Biochemist: The target is a DUF4325 domain-containing protein from Fibrobacter sp. UWOV1, possibly just one domain of it: MVTIMSEEILNVKKLVGGESAFAPDYAEQIYSKAEDSIRNKKKITIDFSEINVCPTAFLNIAIGRLFANFSLEQIKEFVILKIPENQTSKFNLVVSVAKEKFKGEH

The starting minibinder is: QDFYKENEGFYSFTEKDLPILAQMPDKGLLLKILENAYFNAVKNGASPELIKAIAKLNFDATFDYEEEVKKKRQ

Backbone model:
């Protein structure tokens, strides 16, 4: 039996109302949506493609904190990130730091 | 504005600076300083080790700041 999984697209520009994603409350909303998607085994795409200002702290809350509660395998399966090419290094660094900080939490 | 750009040209953070910054009580200000330090470190070709050390402090400061904000809402 083929199960059609619901897919959700979270457009970060639409969420924050502009091209700057910095307010912690919005980062928390992204985290909560991702957490819900993982727990419900549904895919979510979080689309940062139209964001030109996104501080490291915003990404720590929105994405990095997922590593406190979920394995890399769970996150990779359900959370798809669309990242502007000029911010890929920052995103990779946030993930790398989060993985190290939560490594002993099993 | 360009005056930040001009001042940024000579900022050089070392790993010795980071423990001092970690002691700042104003975590909101600390986050702004660390984002600027990250930007300057990348722009100036700083070592990967320094860049990651800045990011590690930024990680800790993020959640310290989040706690600070939650207390103000209560």

Structural biologist: Every structure and outcome here is a model's prediction, plausible but not verified by measurement.

Biochemist: What do F63V and R73I do?

Structural biologist: The pair is computed to be strongly unfavorable, with no reliable binding pose. In binder helix 3, Phe63 lay against target Asn60, Ile61 and Arg65, while Arg73 formed a salt bridge with target Asp25. Valine has less reach and isoleucine no charge, so either could be responsible.

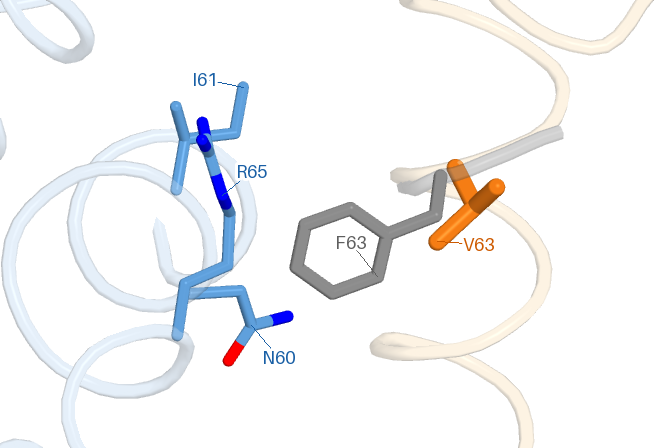
F63V beside target Asn60, Ile61 and Arg65, with the old side chain gray, the new one orange and target residues blue. Throughout, dashed lines are the polar contacts of just the one model drawn; the text follows the consensus of the predictions, so the two can differ.

Biochemist: And E35A with D60E?

Structural biologist: This step is also computed to be very unfavorable, and the complex becomes uncertain. Glu35, in binder helix 2, touched target Pro55, hydrogen-bonded to Thr56 and paired with Lys90. Alanine cannot make those polar bonds, which seems more disruptive than lengthening binder Asp60, the partner of target Lys101.

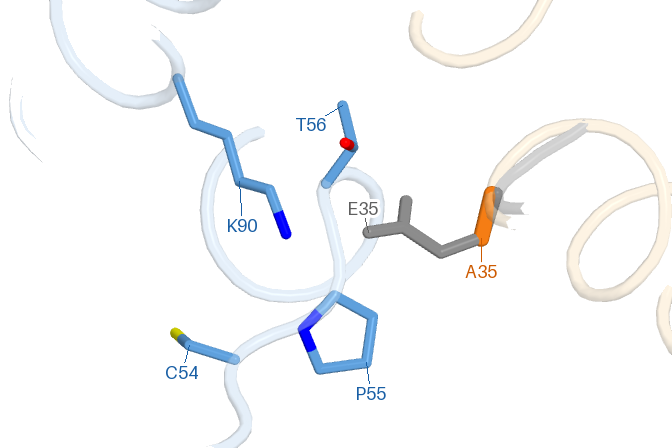
E35A overlaid on the earlier pose, with target Pro55, Thr56 and Lys90.

Biochemist: What about K52S and F59I?

Structural biologist: They are computed to be highly unfavorable, yielding no dependable placement. Binder Lys52 met target Leu93, Ser96, Val97 and Glu100, while Phe59 nestled among target Asn60, Val97, Ala98, Lys101 and Phe102. Shrinking both helix 3 residues may remove too much support.

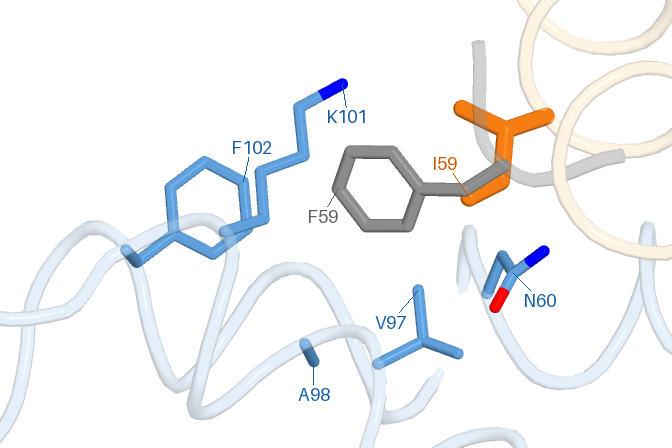
F59I near target Val97, Ala98, Lys101 and Phe102.

Biochemist: How do Y38E and D60E fare?

Structural biologist: Together they are computed to be favorable, and become the current lead. Binder Tyr38 rested on target Lys90 and Leu93. Glutamate still touches Leu93, but adds a salt bridge to Lys90 and a hydrogen bond to Thr56, plausibly a better chemical match. Binder Glu60 keeps the bridge to target Lys101, while Glu35 gives up one bond to target Thr56.

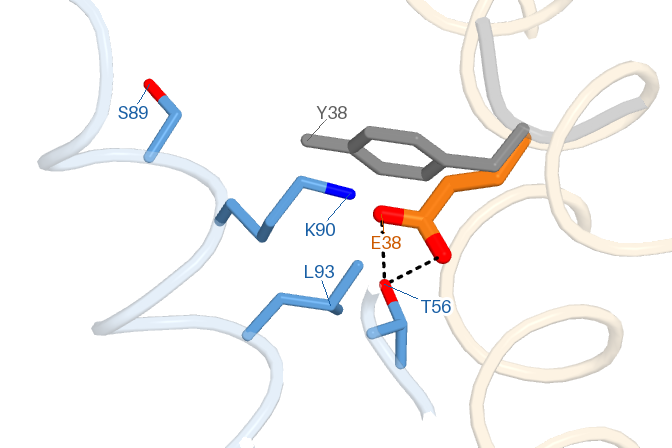
Y38E with target Thr56, Lys90 and Leu93.

Biochemist: From there, K56V with F63V?

Structural biologist: The result is computed to be sharply unfavorable, without a credible pose. Binder Lys56 touched target Val97 and paired with Glu100, which valine cannot do. F63V has now featured in two large setbacks, hinting that its ring matters.

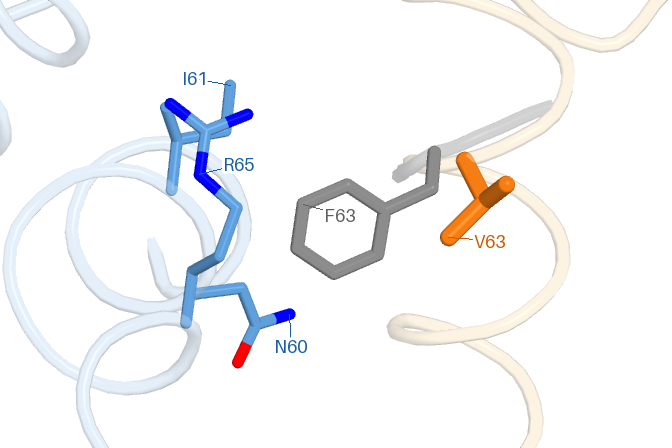
F63V overlaid on the earlier pose, with target Asn60, Ile61 and Arg65.

Biochemist: What happens with A55S and F59L?

Structural biologist: That combination is computed to be very unfavorable, and the model cannot place the binder confidently. Binder Ala55 sat against target Leu93, a greasy neighbor that may suit a hydroxyl poorly. Leucine also offers less surface than Phe59, and this step cannot separate the effects.

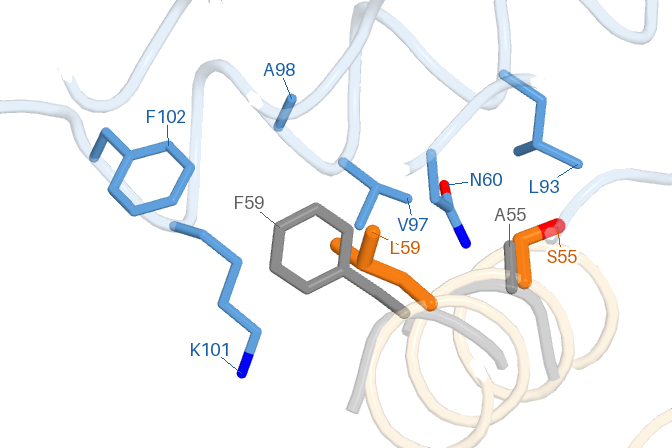
F59L and A55S overlaid on the earlier pose, with target Leu93, Val97 and Phe102.

Biochemist: And K56E with E66M?

Structural biologist: These are computed to be favorable, and both carry forward. Binder Glu66 bridged to target Arg65 but sat near the like-charged Glu28. Methionine retains the packing on target Ile61 without that repulsion, which may explain the gain. Binder Glu56 touches target Val97 and Lys101, yet faces Glu100 with the same charge, so its contribution is unclear.

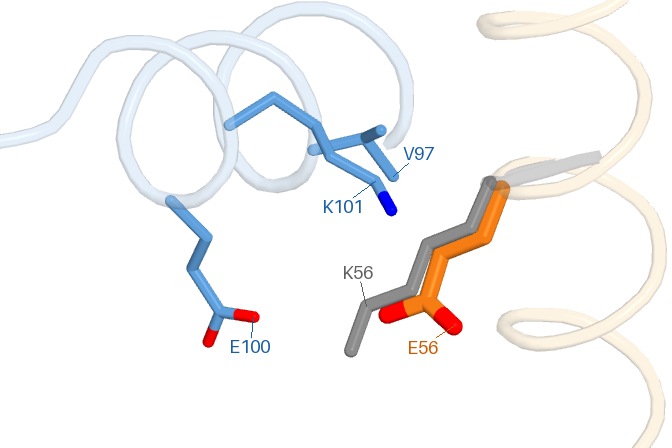
K56E beside target Val97, Glu100 and Lys101.

Biochemist: What comes of E35K and T62E?

Structural biologist: They are computed to be heavily unfavorable, leaving the pose unresolved. Lysine at binder position 35 would confront target Lys90. Binder Thr62 fitted against target Ala57 and Ile61 and hydrogen-bonded to Asn60, a spot perhaps too snug for glutamate.

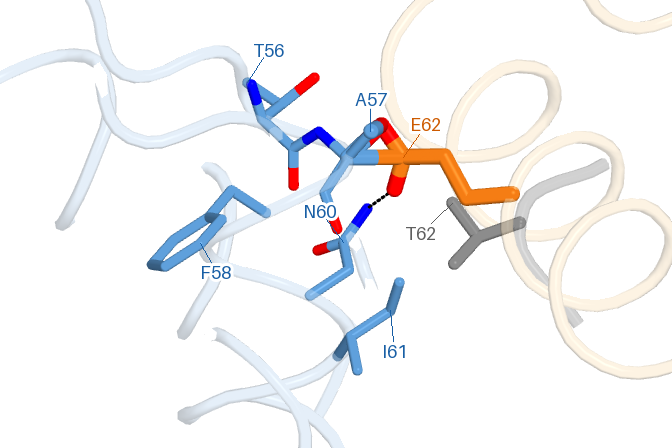
T62E among target Ala57, Asn60 and Ile61.

Biochemist: How about E15L, F59L and Y65W?

Structural biologist: The trio is computed to be favorable and becomes the current lead. Binder Tyr65 only grazed target Pro24, whereas the larger tryptophan covers Pro24 and Ile61, a likely source of the gain. Binder Leu59 keeps target Val97 and Lys101, picks up Asn60 and releases Ala98 and Phe102, while Phe63 now reaches Phe102. Position 15, in binder helix 1, makes no lasting contact either way. Leu59 is evidently acceptable here, casting more suspicion on the earlier A55S.

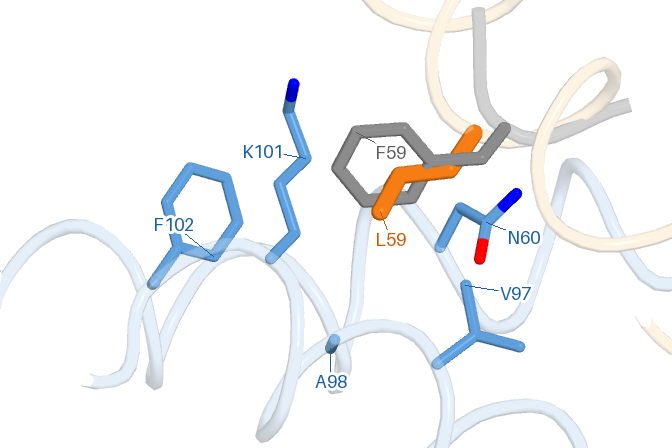
F59L with target Asn60, Val97, Lys101 and Phe102.

Biochemist: What do E35D and L59V give?

Structural biologist: This step is computed to be strongly unfavorable. Binder Asp35 hydrogen-bonds to the backbone of target Thr56 and Ala57 but loses the Lys90 bridge, presumably being too short. Binder Val59 touches the same residues as leucine, though perhaps less fully.

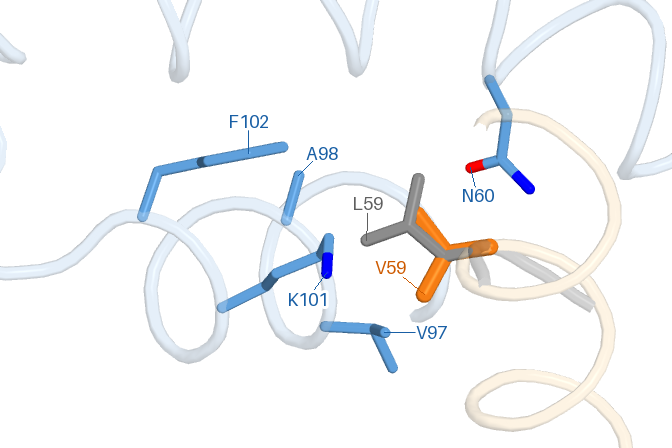
L59V near target Asn60, Val97 and Lys101.

Biochemist: And E35K with F63Y?

Structural biologist: Again the pair is computed to be very unfavorable. Binder Lys35 merely brushes target Pro55, losing the bonds to Thr56 and Lys90. Binder Tyr63 preserves the packing on target Arg65 and Phe102, so the charge reversal is the likelier cause.

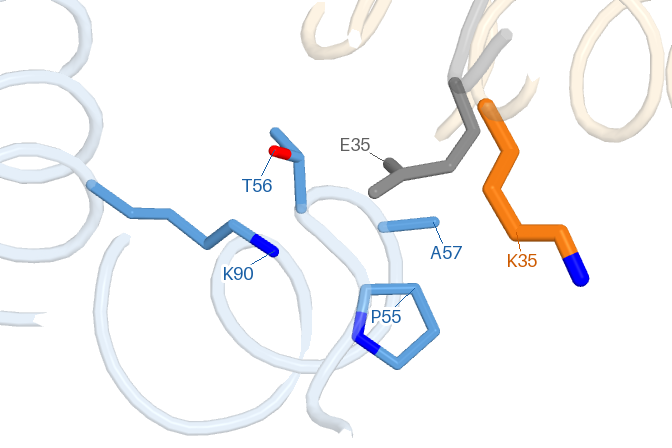
E35K with target Pro55, Thr56 and Lys90.

Biochemist: What about E38Y and N58Y?

Structural biologist: They are computed to be severely unfavorable, with no trustworthy pose. Restoring binder Tyr38 forfeits the acid that engaged target Thr56 and Lys90. Binder Asn58 lay against target Thr56 and hydrogen-bonded to Asn60, where a ring may not fit.

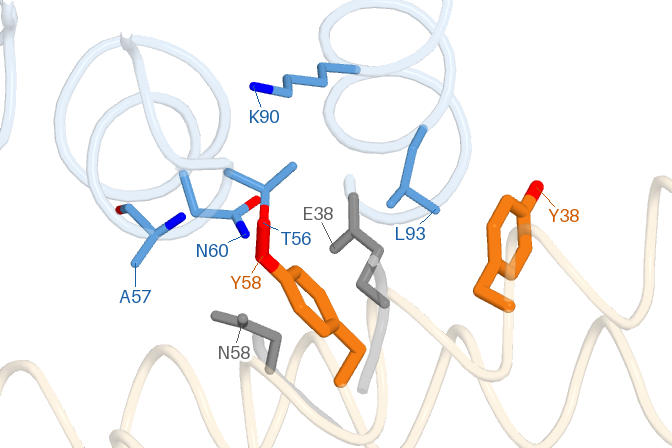
N58Y and E38Y beside target Thr56, Asn60 and Lys90.

Biochemist: How do D2E and E60K compare?

Structural biologist: They are computed to be about neutral, so the current lead stands. In a binder loop, Glu2 rests on target Phe22, which aspartate only skimmed. Binder Lys60 loses the bridge to target Lys101. That bridge may be dispensable, or the effects may cancel.

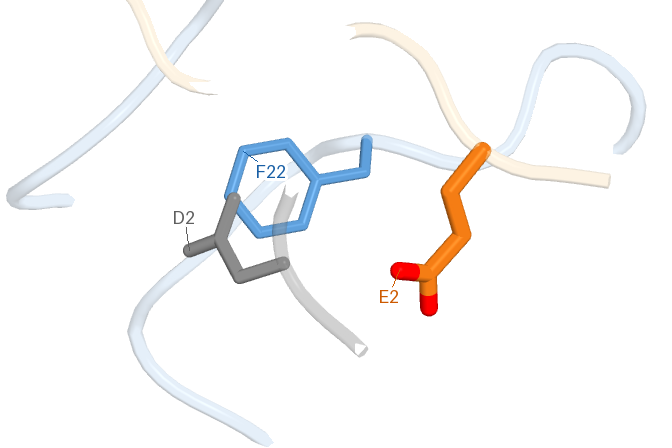
D2E beside target Phe22, with the old binder overlaid on the new pose.

Biochemist: And E38N, L59A and E60S?

Structural biologist: The three are computed to be strongly unfavorable. Binder Asn38 holds neither target Thr56 nor Lys90, and Ala59 scarcely reaches Asn60, Val97 and Lys101. Those losses probably matter more than binder Ser60 exchanging a salt bridge for a hydrogen bond to target Lys101.

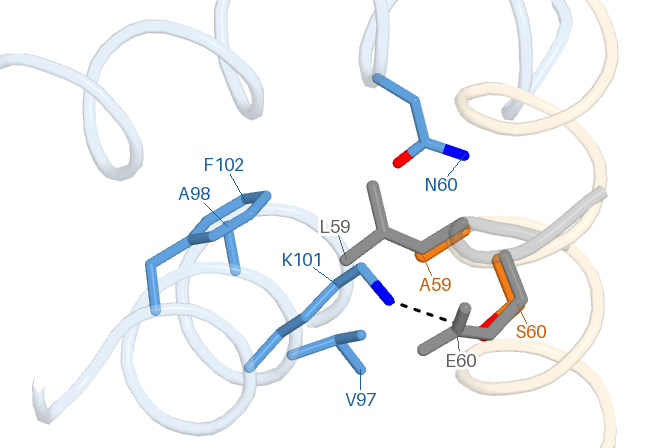
L59A and E60S near target Asn60, Val97 and Lys101.

Biochemist: What follows from K52A and F63K?

Structural biologist: The outcome is computed to be highly unfavorable, and no pose is convincing. Binder Ala52 cannot pair with target Glu100, and Lys63 would put a positive charge where a ring met target Arg65 and Phe102.

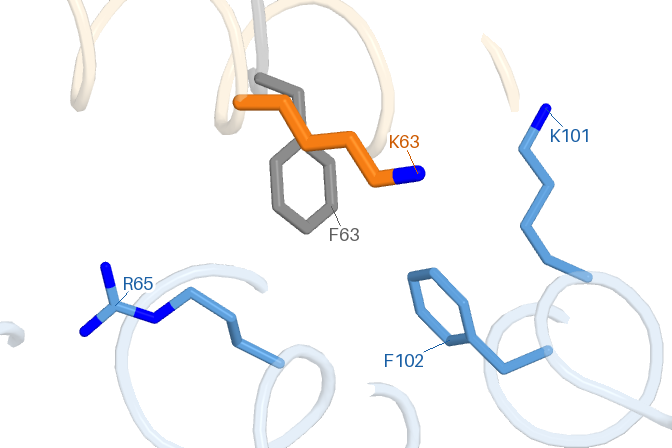
F63K with target Arg65, Lys101 and Phe102.

Biochemist: How about K52F, E56K and L59A?

Structural biologist: This set is computed to be unfavorable, though less drastically. Binder Phe52 trades the bridge to target Glu100 for packing on Ser96, Val97 and Glu100. Binder Lys56 and Ala59 make only glancing contacts, and the bridges to target Lys90 and Lys101 disappear. The new packing apparently cannot compensate.

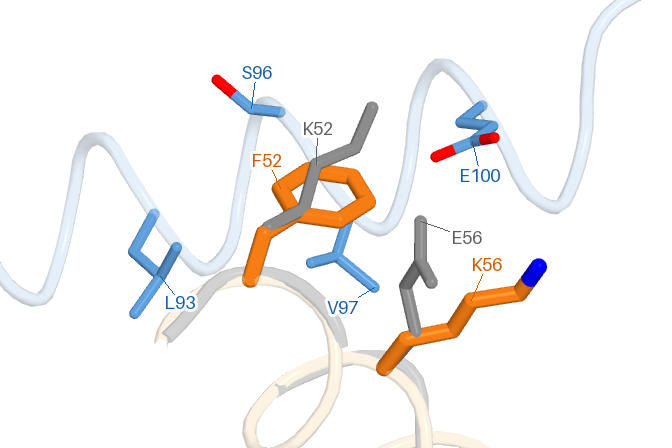
K52F and E56K beside target Ser96, Val97 and Glu100.

Biochemist: And D2P with E35Y?

Structural biologist: These are computed to be very unfavorable, with the binder's placement uncertain. Binder Asp2 hardly met target Phe22, so losing Glu35's bonds to target Thr56 and Lys90 is the more plausible explanation.

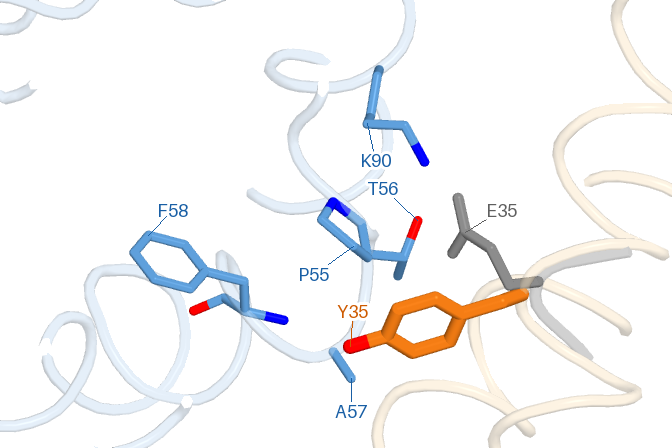
E35Y overlaid on the earlier pose, with target Pro55, Thr56 and Lys90.

Biochemist: Which design comes out best?

Structural biologist: The one carrying E15L, Y38E, K56E, F59L, D60E, Y65W and E66M. It is computed to be far more favorable than the start, with a confidently predicted interface: QDFYKENEGFYSFTLKDLPILAQMPDKGLLLKILENAEFNAVKNGASPELIKAIAELNLEATFDWMEEVKKKRQ

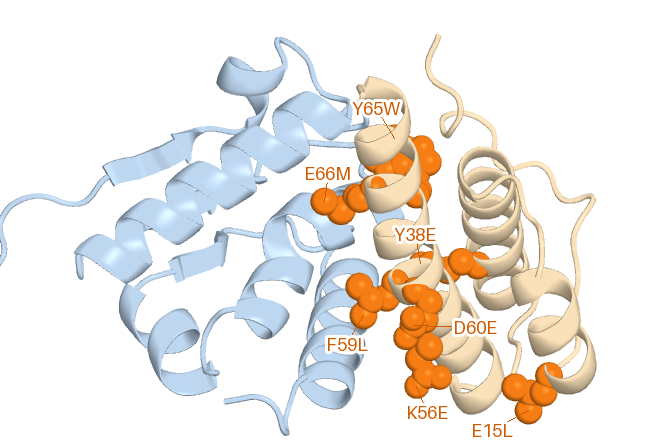
The final complex, with the target pale blue, the binder pale orange and side chains differing from the start as orange spheres.

Biochemist: So what does this target want from a binder?

Structural biologist: The predictions favor glutamates at binder positions 35 and 38, engaging target Thr56 and Lys90. Along helix 3, they favor Lys52 opposite target Glu100, small nonpolar Ala55 against Leu93, and leucine or phenylalanine at 59 against Val97 and Lys101. Compact, polar Asn58 and Thr62 suit target Asn60. Binder Phe63, Trp65 and Met66 supply large, uncharged surfaces for target Pro24, Ile61, Arg65 and Phe102.

They argue against shortening or reversing the acid at binder position 35, small or beta-branched residues at 59, valine or lysine at 63, and bulkier residues at 58 or 62. Because replacements always came in groups, each of these preferences remains an inference.